# Fitting a minibinder to a lysine-rich face of a tRNA deaminase

This site poses a problem of mixed chemistry. Lysines crowd around an exposed strand bearing isoleucines, and glutamates sit at one edge, so a binder faces positive, nonpolar and negative surface within a small area. The target is the tRNA(adenine(34)) deaminase of Spiroplasma, and the binder is a helical protein of 67 residues. All structures and outcomes here come from a computational model and remain unverified by experiment.

Target sequence: MNNKEEIFQKLYSLVRNAAKKDSVPIAAIVSNKKGEIIGIGQNKTNKNIVTSHAEIYAINQACKKIKASKLQDCTIWITVEPCMMCLGAIINAGIKKINYYLENEKFGFVKSNHTFDLSKMTIHKINDNKEKNDLKNIMQGFFLKLR

Starting binder: NRDQKVADAKARVAELRARGASKEELQAYINELQAAQDAPDDDGDDANDYIFKLVELEQELRRLMAQ

Predicted complex (target, then binder):
């Protein structure tokens, strides 16, 4: 299993766990230059904390692991397009590589960002239909259960 | 409790490394660690840290298999 596939399998496991705990099924992973996972995060919407996004948990855990506040040469992998809050955290952490799977039309940075210069970043929407559909199914099932 | 489960897992990985466990044994323990990561757990604030510690041990086992 290649590194991208291993990362996706971990993201998928994390979002399933979040859904089982009645949290929005969004997950994030920070990997280092060698492709090792150094931080993970799940959305914690059931905690009623506005900053309880998967990206924030993953970034904070990665910083704690390497005992530094900068994550240069790291990649962040996110199941859903980050919002402006999380984009700001990613930039502040010095992360230059962003991979995400699903668009976030309402709150994603793609339409909302008019201020940050992203020209030195590598931002990739991963276009694997099976992976995207697996994540969509969990998200749809979660929101149907809320109704 | 989670701290004891992590300590036990760390000891197990150290033992497997020290005796040069086979790739089959290493893969078997990787599967156990993956199952522990997927098990339902309470909403405790330290669940993410617990899962990450198990992910770290899994990554160590995979490095041993690659040698």
């Amino acid at each position: 299993m290649n590194n991208k596939e291993e990362i996706f399998q971990k993201l998928y496991s994390l979002v399933r766990n979040a859904a089982k705990k009645d949290s929005v099924p969004i997950a994030a992973i920070v990997s280092n230059k060698k492709g090792e996972i150094i931080g993970i995060g799940q959305n914690k919407t059931n905690k009623n904390i506005v900053t309880s996004h998967a990206e924030i948990y993953a970034i904070n855990q990665a910083c704690k692991k390497i005992k530094a506040s900068k994550l240069q040469d790291c990649t962040i992998w996110i199941t859903v397009e980050p919002c402006m809050m999380c984009l700001g955290a990613i930039i502040n952490a010095g992360i230059k590589k962003i991979n995400y799977y699903l668009e976030n039309e309402k709150f994603g940075f793609v339409k909302s960002n008019h201020t940050f210069d992203l020209s030195k970043m590598t931002i990739h929407k991963i276009n694997d239909n099976k992976e995207k559909n697996d994540l969509k199914n969990i998200m749809q099932g979660f929101f149907l259960k809320l109704r | 409790n989670r701290d004891q489960k992590v300590a036990d897992a760390k000891a197990r990985v150290a033992e497997l490394r020290a005796r040069g466990a086979s790739k089959e044994e290493l893969q078997a323990y990787i599967n156990e660690l993956q199952a522990a990561q997927d098990a339902p757990d309470d909403d405790g604030d330290d669940a993410n840290d617990y899962i990450f510690k198990l992910v770290e041990l899994e990554q160590e086992l995979r490095r041993l298999m690659a040698q």

The binder's third helix lays Ile51, Phe52 and Val55 over the target's hydrophobic stretch from Ile37 to Ile40, with salt bridges around them. Its second helix reaches target Lys10, Ser13 and Asn17, and an aspartate-rich loop joins these two helices. Each trial is built on, and compared with, the current lead, initially the starting binder.

## D49Q + V55W

With D49Q + V55W, predicted binding is greatly reduced. The model cannot place this variant reliably, so only the old contacts offer clues. Binder Asp49 pairs with target Lys64 and hydrogen-bonds to Gln61, while Val55 fits against target Lys10 and Ile37. Glutamine removes the charge, and tryptophan may be too large for the valine's space.

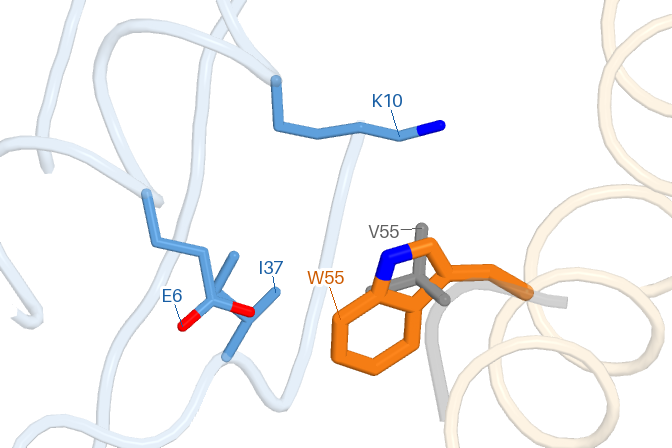
V55W near target Glu6, Lys10 and Ile37, with the old side chain gray, the new one orange and target residues blue. In every panel, a dashed line is a polar contact in that particular model; a bond that most other predictions lack is treated as absent in the text.

## R2Y + P40V

The calculation favors R2Y + P40V, which becomes the current lead. Binder position 2, in the first helix, has no lasting target contact either way. In the loop, Val40 makes a backbone hydrogen bond to target Asn17 that Pro40 lacks.

Binder Asp38 trades target Ser13 for Asn17, and Asp42 and Asp43 engage target Lys21, although Asp49 loses its bond to target Gln61. Removing proline frees a backbone NH and may let the loop settle, but a contribution from Tyr2 cannot be excluded.

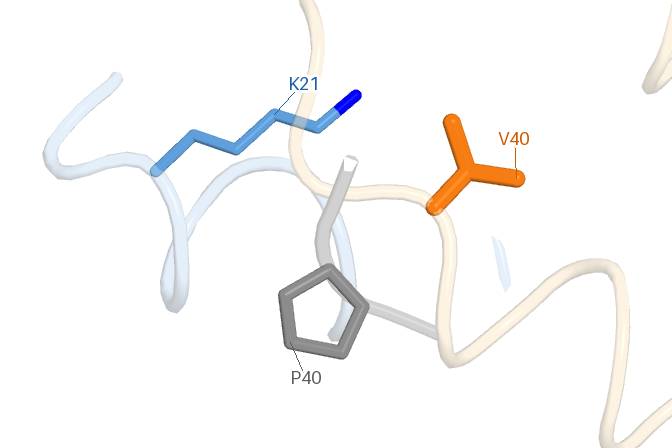
P40V near target Lys21, with the old binder superimposed on the new pose.

## D41N + Q59L

The pair D41N + Q59L ranks far worse, and no dependable pose emerges. In the lead, loop residue Asp41 forms a salt bridge with target Lys20, and Gln59 in the third helix hydrogen-bonds to the backbone of target Ile37. Asparagine lacks the charge and leucine's side chain cannot hydrogen-bond, so either loss could matter.

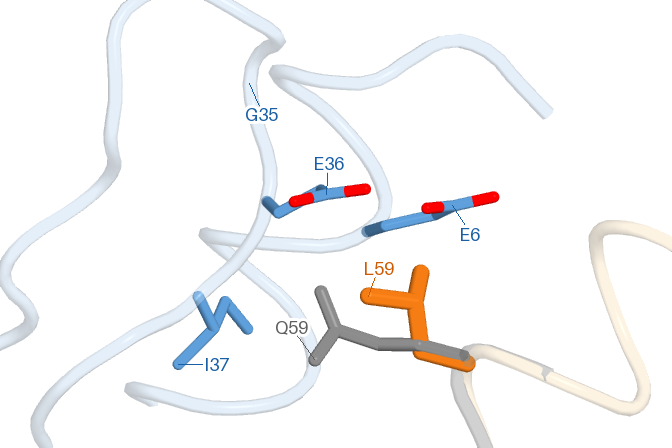
Q59L near target Glu36 and Ile37, with the variant overlaid on the earlier pose.

## I51V + R62A

Introducing I51V + R62A is expected to hurt. The smaller Val51 still meets target Ile40, but Ala62 gives up the arginine's contact with target Glu6. The binder loop also loses bonds to target Asn17, Lys21 and Asn46. Both replacements trim the third helix, plausibly loosening its fit.

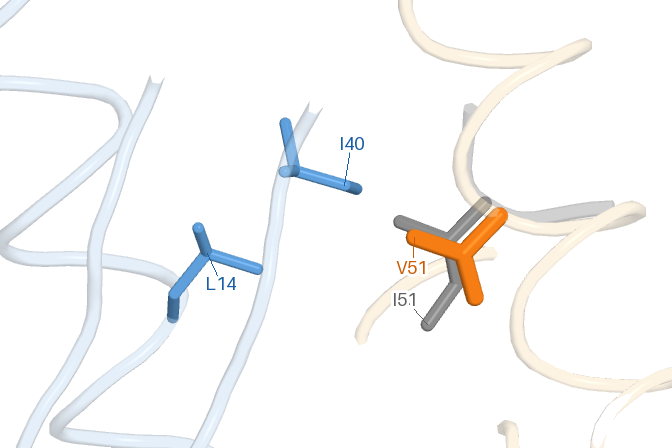
I51V beside target Leu14 and Ile40.

## G44A + N48Q

G44A + N48Q makes the modelled interaction weaker. Binder loop position 44 only grazes the target with either residue. Gln48, in the third helix, does more than the loosely engaged asparagine, resting against target Lys44 and hydrogen-bonding with Gln42 and Gln61.

However, binder Asp38 and Val40 lose their backbone bonds to target Asn17, and Asp42 loses its bond to Lys21. The local gains may come at the cost of displacing the loop.

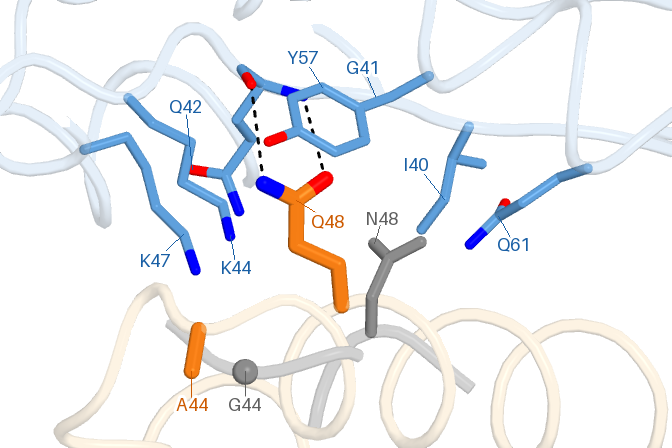
G44A + N48Q among target Ile40, Gln42, Lys44, Lys47 and Gln61.

## V40Y + D49L

The calculation strongly disfavors V40Y + D49L and leaves its placement uncertain. In the lead, Val40 bonds through its backbone to target Asn17, and Asp49 pairs with target Lys64. Leucine cannot keep that salt bridge, and a bulky tyrosine may disturb the loop.

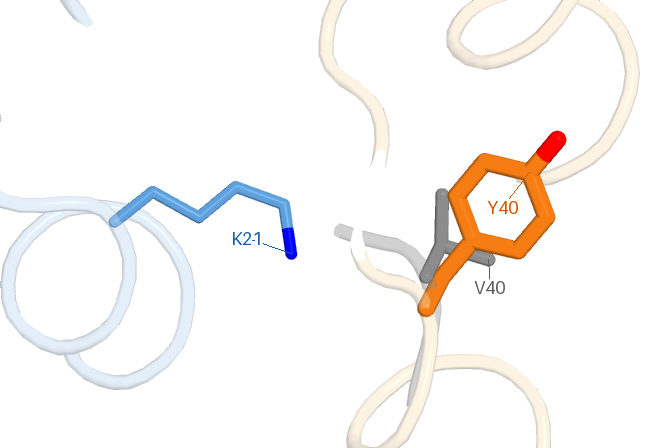
V40Y near target Lys21.

## A39S + F52L

Predicted binding is reduced by A39S + F52L. At the end of the binder's second helix, Ser39 loses alanine's faint contact with target Lys20. Leu52 keeps target Ile37, Ile38 and Gln61 but no longer reaches Ile40 or Lys65, and binder bonds to Asn17 and Lys21 also disappear. A flat aromatic ring probably covers this broad patch better than leucine.

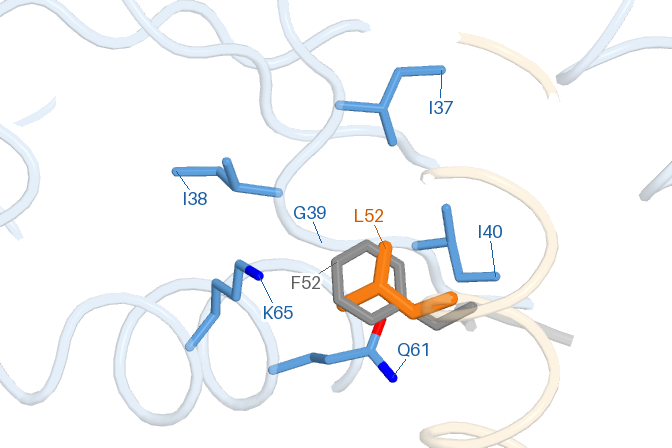
F52L against target Ile37 to Ile40, Gln61 and Lys65.

## D42F + R62K

With D42F + R62K, predicted binding is essentially unchanged, and the current lead stays. Binder position 42 exchanges a backbone bond to target Lys21 for contact with target Gln42. Lys62 only brushes target Glu6 but preserves the positive charge. Binder Asp43 loses bonds to target Lys21 and Asn46 while Asn48 engages target Ile40, so gains and losses may cancel.

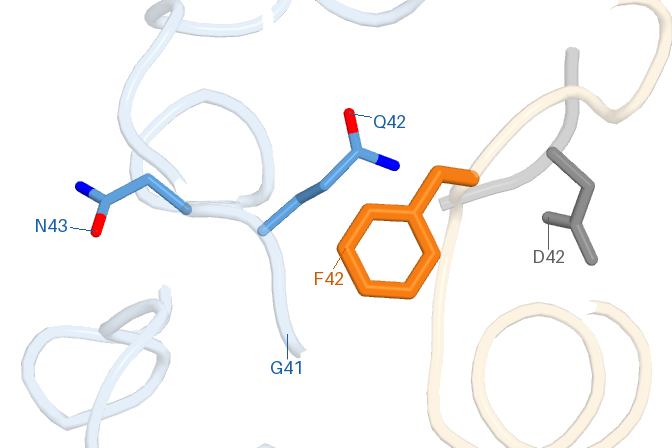
D42F near target Gly41, Gln42 and Asn43, with the old binder superimposed on the new pose.

## D42K + D43Q

After D42K + D43Q, the modelled interaction gets much weaker. Binder Lys42 loses the backbone bond to target Lys21. Asp43 ties the loop to target Lys21, Lys44, Asn46 and Lys47, whereas Gln43 only hydrogen-bonds to target Ser23. Removing acids and adding a positive charge probably suits this lysine cluster poorly.

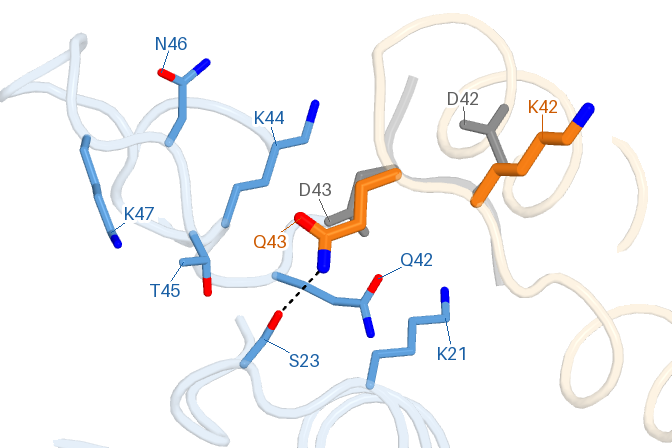
D42K + D43Q among target Lys21, Ser23, Lys44, Asn46 and Lys47.

## V40N + R62E

V40N + R62E is expected to hurt considerably. Binder Asn40 preserves the backbone bond to target Asn17, but Glu62 puts a negative charge beside target Glu6. Repulsion is the likeliest explanation, though the asparagine is not tested alone.

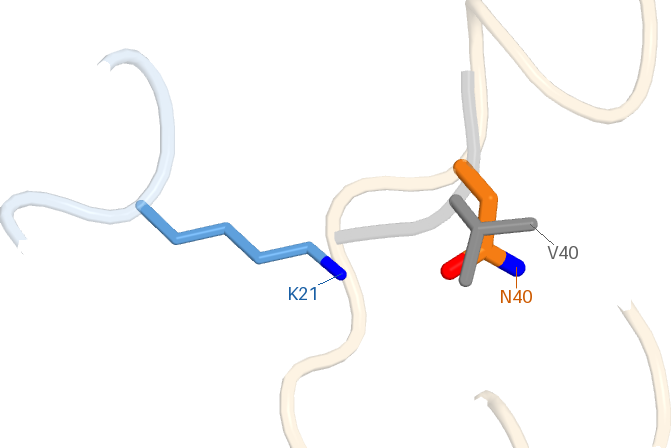
V40N near target Lys21.

## Q34D + D41E

Predicted binding is improved by Q34D + D41E, and both replacements are carried forward. In the binder's second helix, Asp34 turns a marginal contact with target Lys10 into a salt bridge. Glu41 gives up the aspartate's bridge to target Lys20 and only skims Lys21. Binder Asp38 takes over Lys20, while Asp43 loses its bridge to Lys21. The added charge pair at Lys10 is a plausible source of the gain.

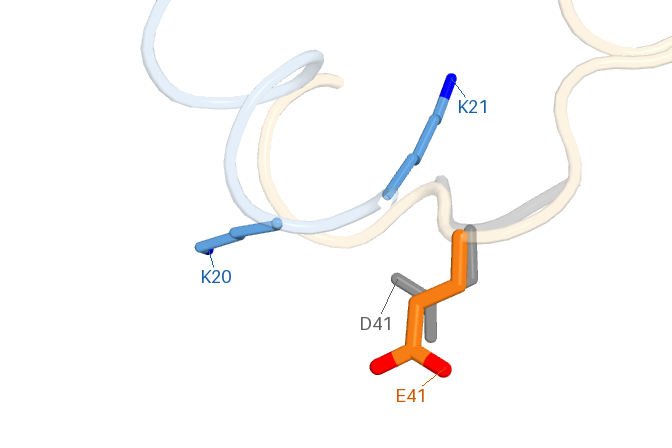
D41E near target Lys20 and Lys21.

## V55R + E58Q

Combining V55R + E58Q ranks far worse, with no trustworthy pose. In the lead, both binder residues meet target Lys10, Val55 by nonpolar contact and Glu58 by a salt bridge. The replacements remove that acid and bring a large cation near the lysine. As with tryptophan, position 55 may also lack room.

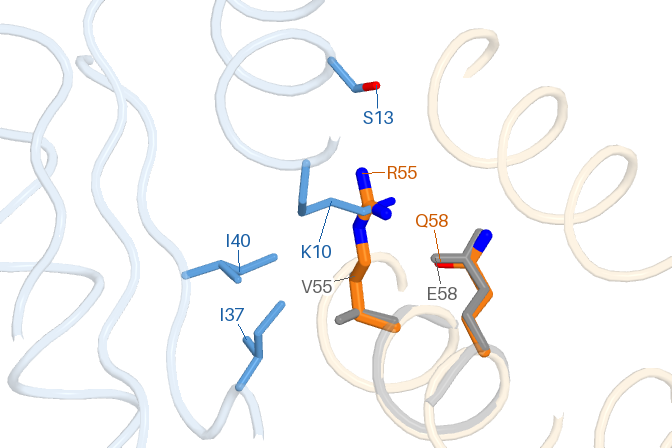
V55R + E58Q near target Lys10, Ser13, Ile37 and Ile40, with the variant overlaid on the earlier pose.

## E41D + R63N

The calculation disfavors E41D + R63N. Either acid at binder position 41 makes only slight contact with target Lys21. Near the end of the third helix, Asn63 loses the arginine's salt bridge to target Glu36. That loss is the clearer suspect, although the pair also undoes an earlier replacement.

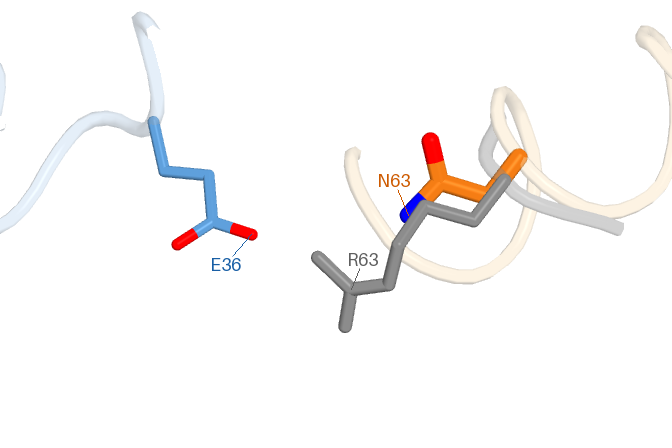
R63N beside target Glu36.

## F52M + R62Q

F52M + R62Q sharply reduces predicted binding. Binder Met52 still covers the hydrophobic strand but misses target Lys65, and neutral Gln62 cannot keep the arginine's salt bridge to target Glu6. The binder's second helix also loses bonds to target Asn17 and Lys20. The result fits a preference for both the ring and the positive charge, without separating them.

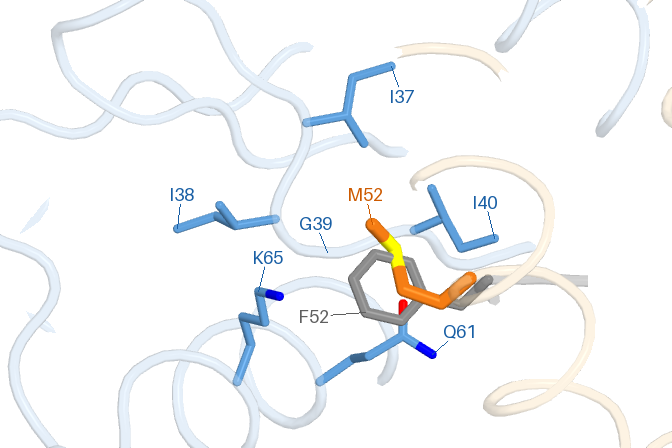
F52M against target Ile37 to Ile40, Gln61 and Lys65.

## Q37E + N48S

The modelled interaction gets stronger with Q37E + N48S, which becomes the current lead. In the binder's second helix, Glu37 converts a hydrogen bond to target Lys10 into a salt bridge, while giving up a backbone bond to target Asn17. Ser48 keeps the asparagine's hydrogen bond to target Lys44 with a smaller side chain. Closer charge matching around Lys10 may explain the gain, though serine could share the credit.

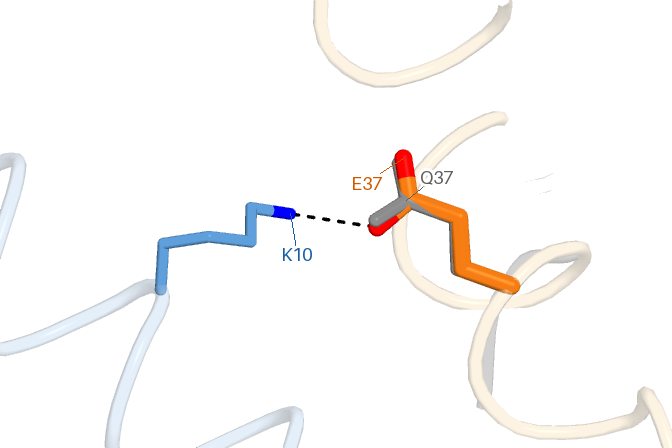
Q37E beside target Lys10.

## V40I + D42Q

With V40I + D42Q, the design ranks far worse and cannot be positioned with confidence. In the lead, these loop residues make backbone bonds to target Asn17 and Lys21, respectively. Both new residues could in principle do the same, so the contacts do not explain the result.

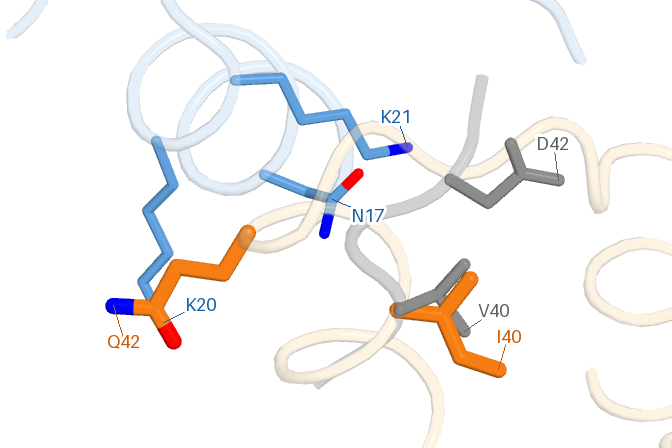
V40I + D42Q near target Asn17, Lys20 and Lys21, with the variant overlaid on the earlier pose.

## The resulting design

The best design carries R2Y + Q34D + Q37E + P40V + D41E + N48S. It ranks far better than the start, and its predicted interface is confident.

Final binder: NYDQKVADAKARVAELRARGASKEELQAYINELDAAEDAVEDDGDDASDYIFKLVELEQELRRLMAQ

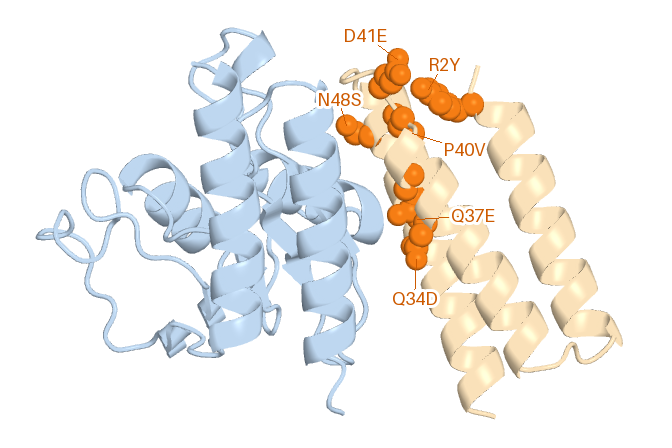
The final complex, with the target pale blue, the binder pale orange and side chains that differ from the start as orange spheres.

## What this target wants from a binder

Since every trial changes two residues, preferences at single positions are inferences. The predictions favor a nonpolar center over target Ile37 to Ile40, with aromatic Phe52 flanked by Ile51 and compact Val55. Binder Gln59 adds a hydrogen bond to the target backbone.

Around that center, they favor locally matched charges. Binder Asp34, Glu37 and Glu58 surround target Lys10, while Asp38, Asp43, Asp49 and Glu56 pair with target Lys20, Lys21, Lys64 and Lys65, respectively. The acidic edge calls for the opposite charge, with binder Arg63 facing target Glu36, and arginine or possibly lysine at position 62 facing target Glu6.

The favored loop keeps Val40 and Asp42, whose backbones bond to target Asn17 and Lys21, followed by a small polar Ser48 near target Lys44. The predictions argue against bulk at binder positions 40 and 55, losing the ring at 52, neutralizing the acids at 43, 49 or 58, and placing a neutral or acidic side chain at 62.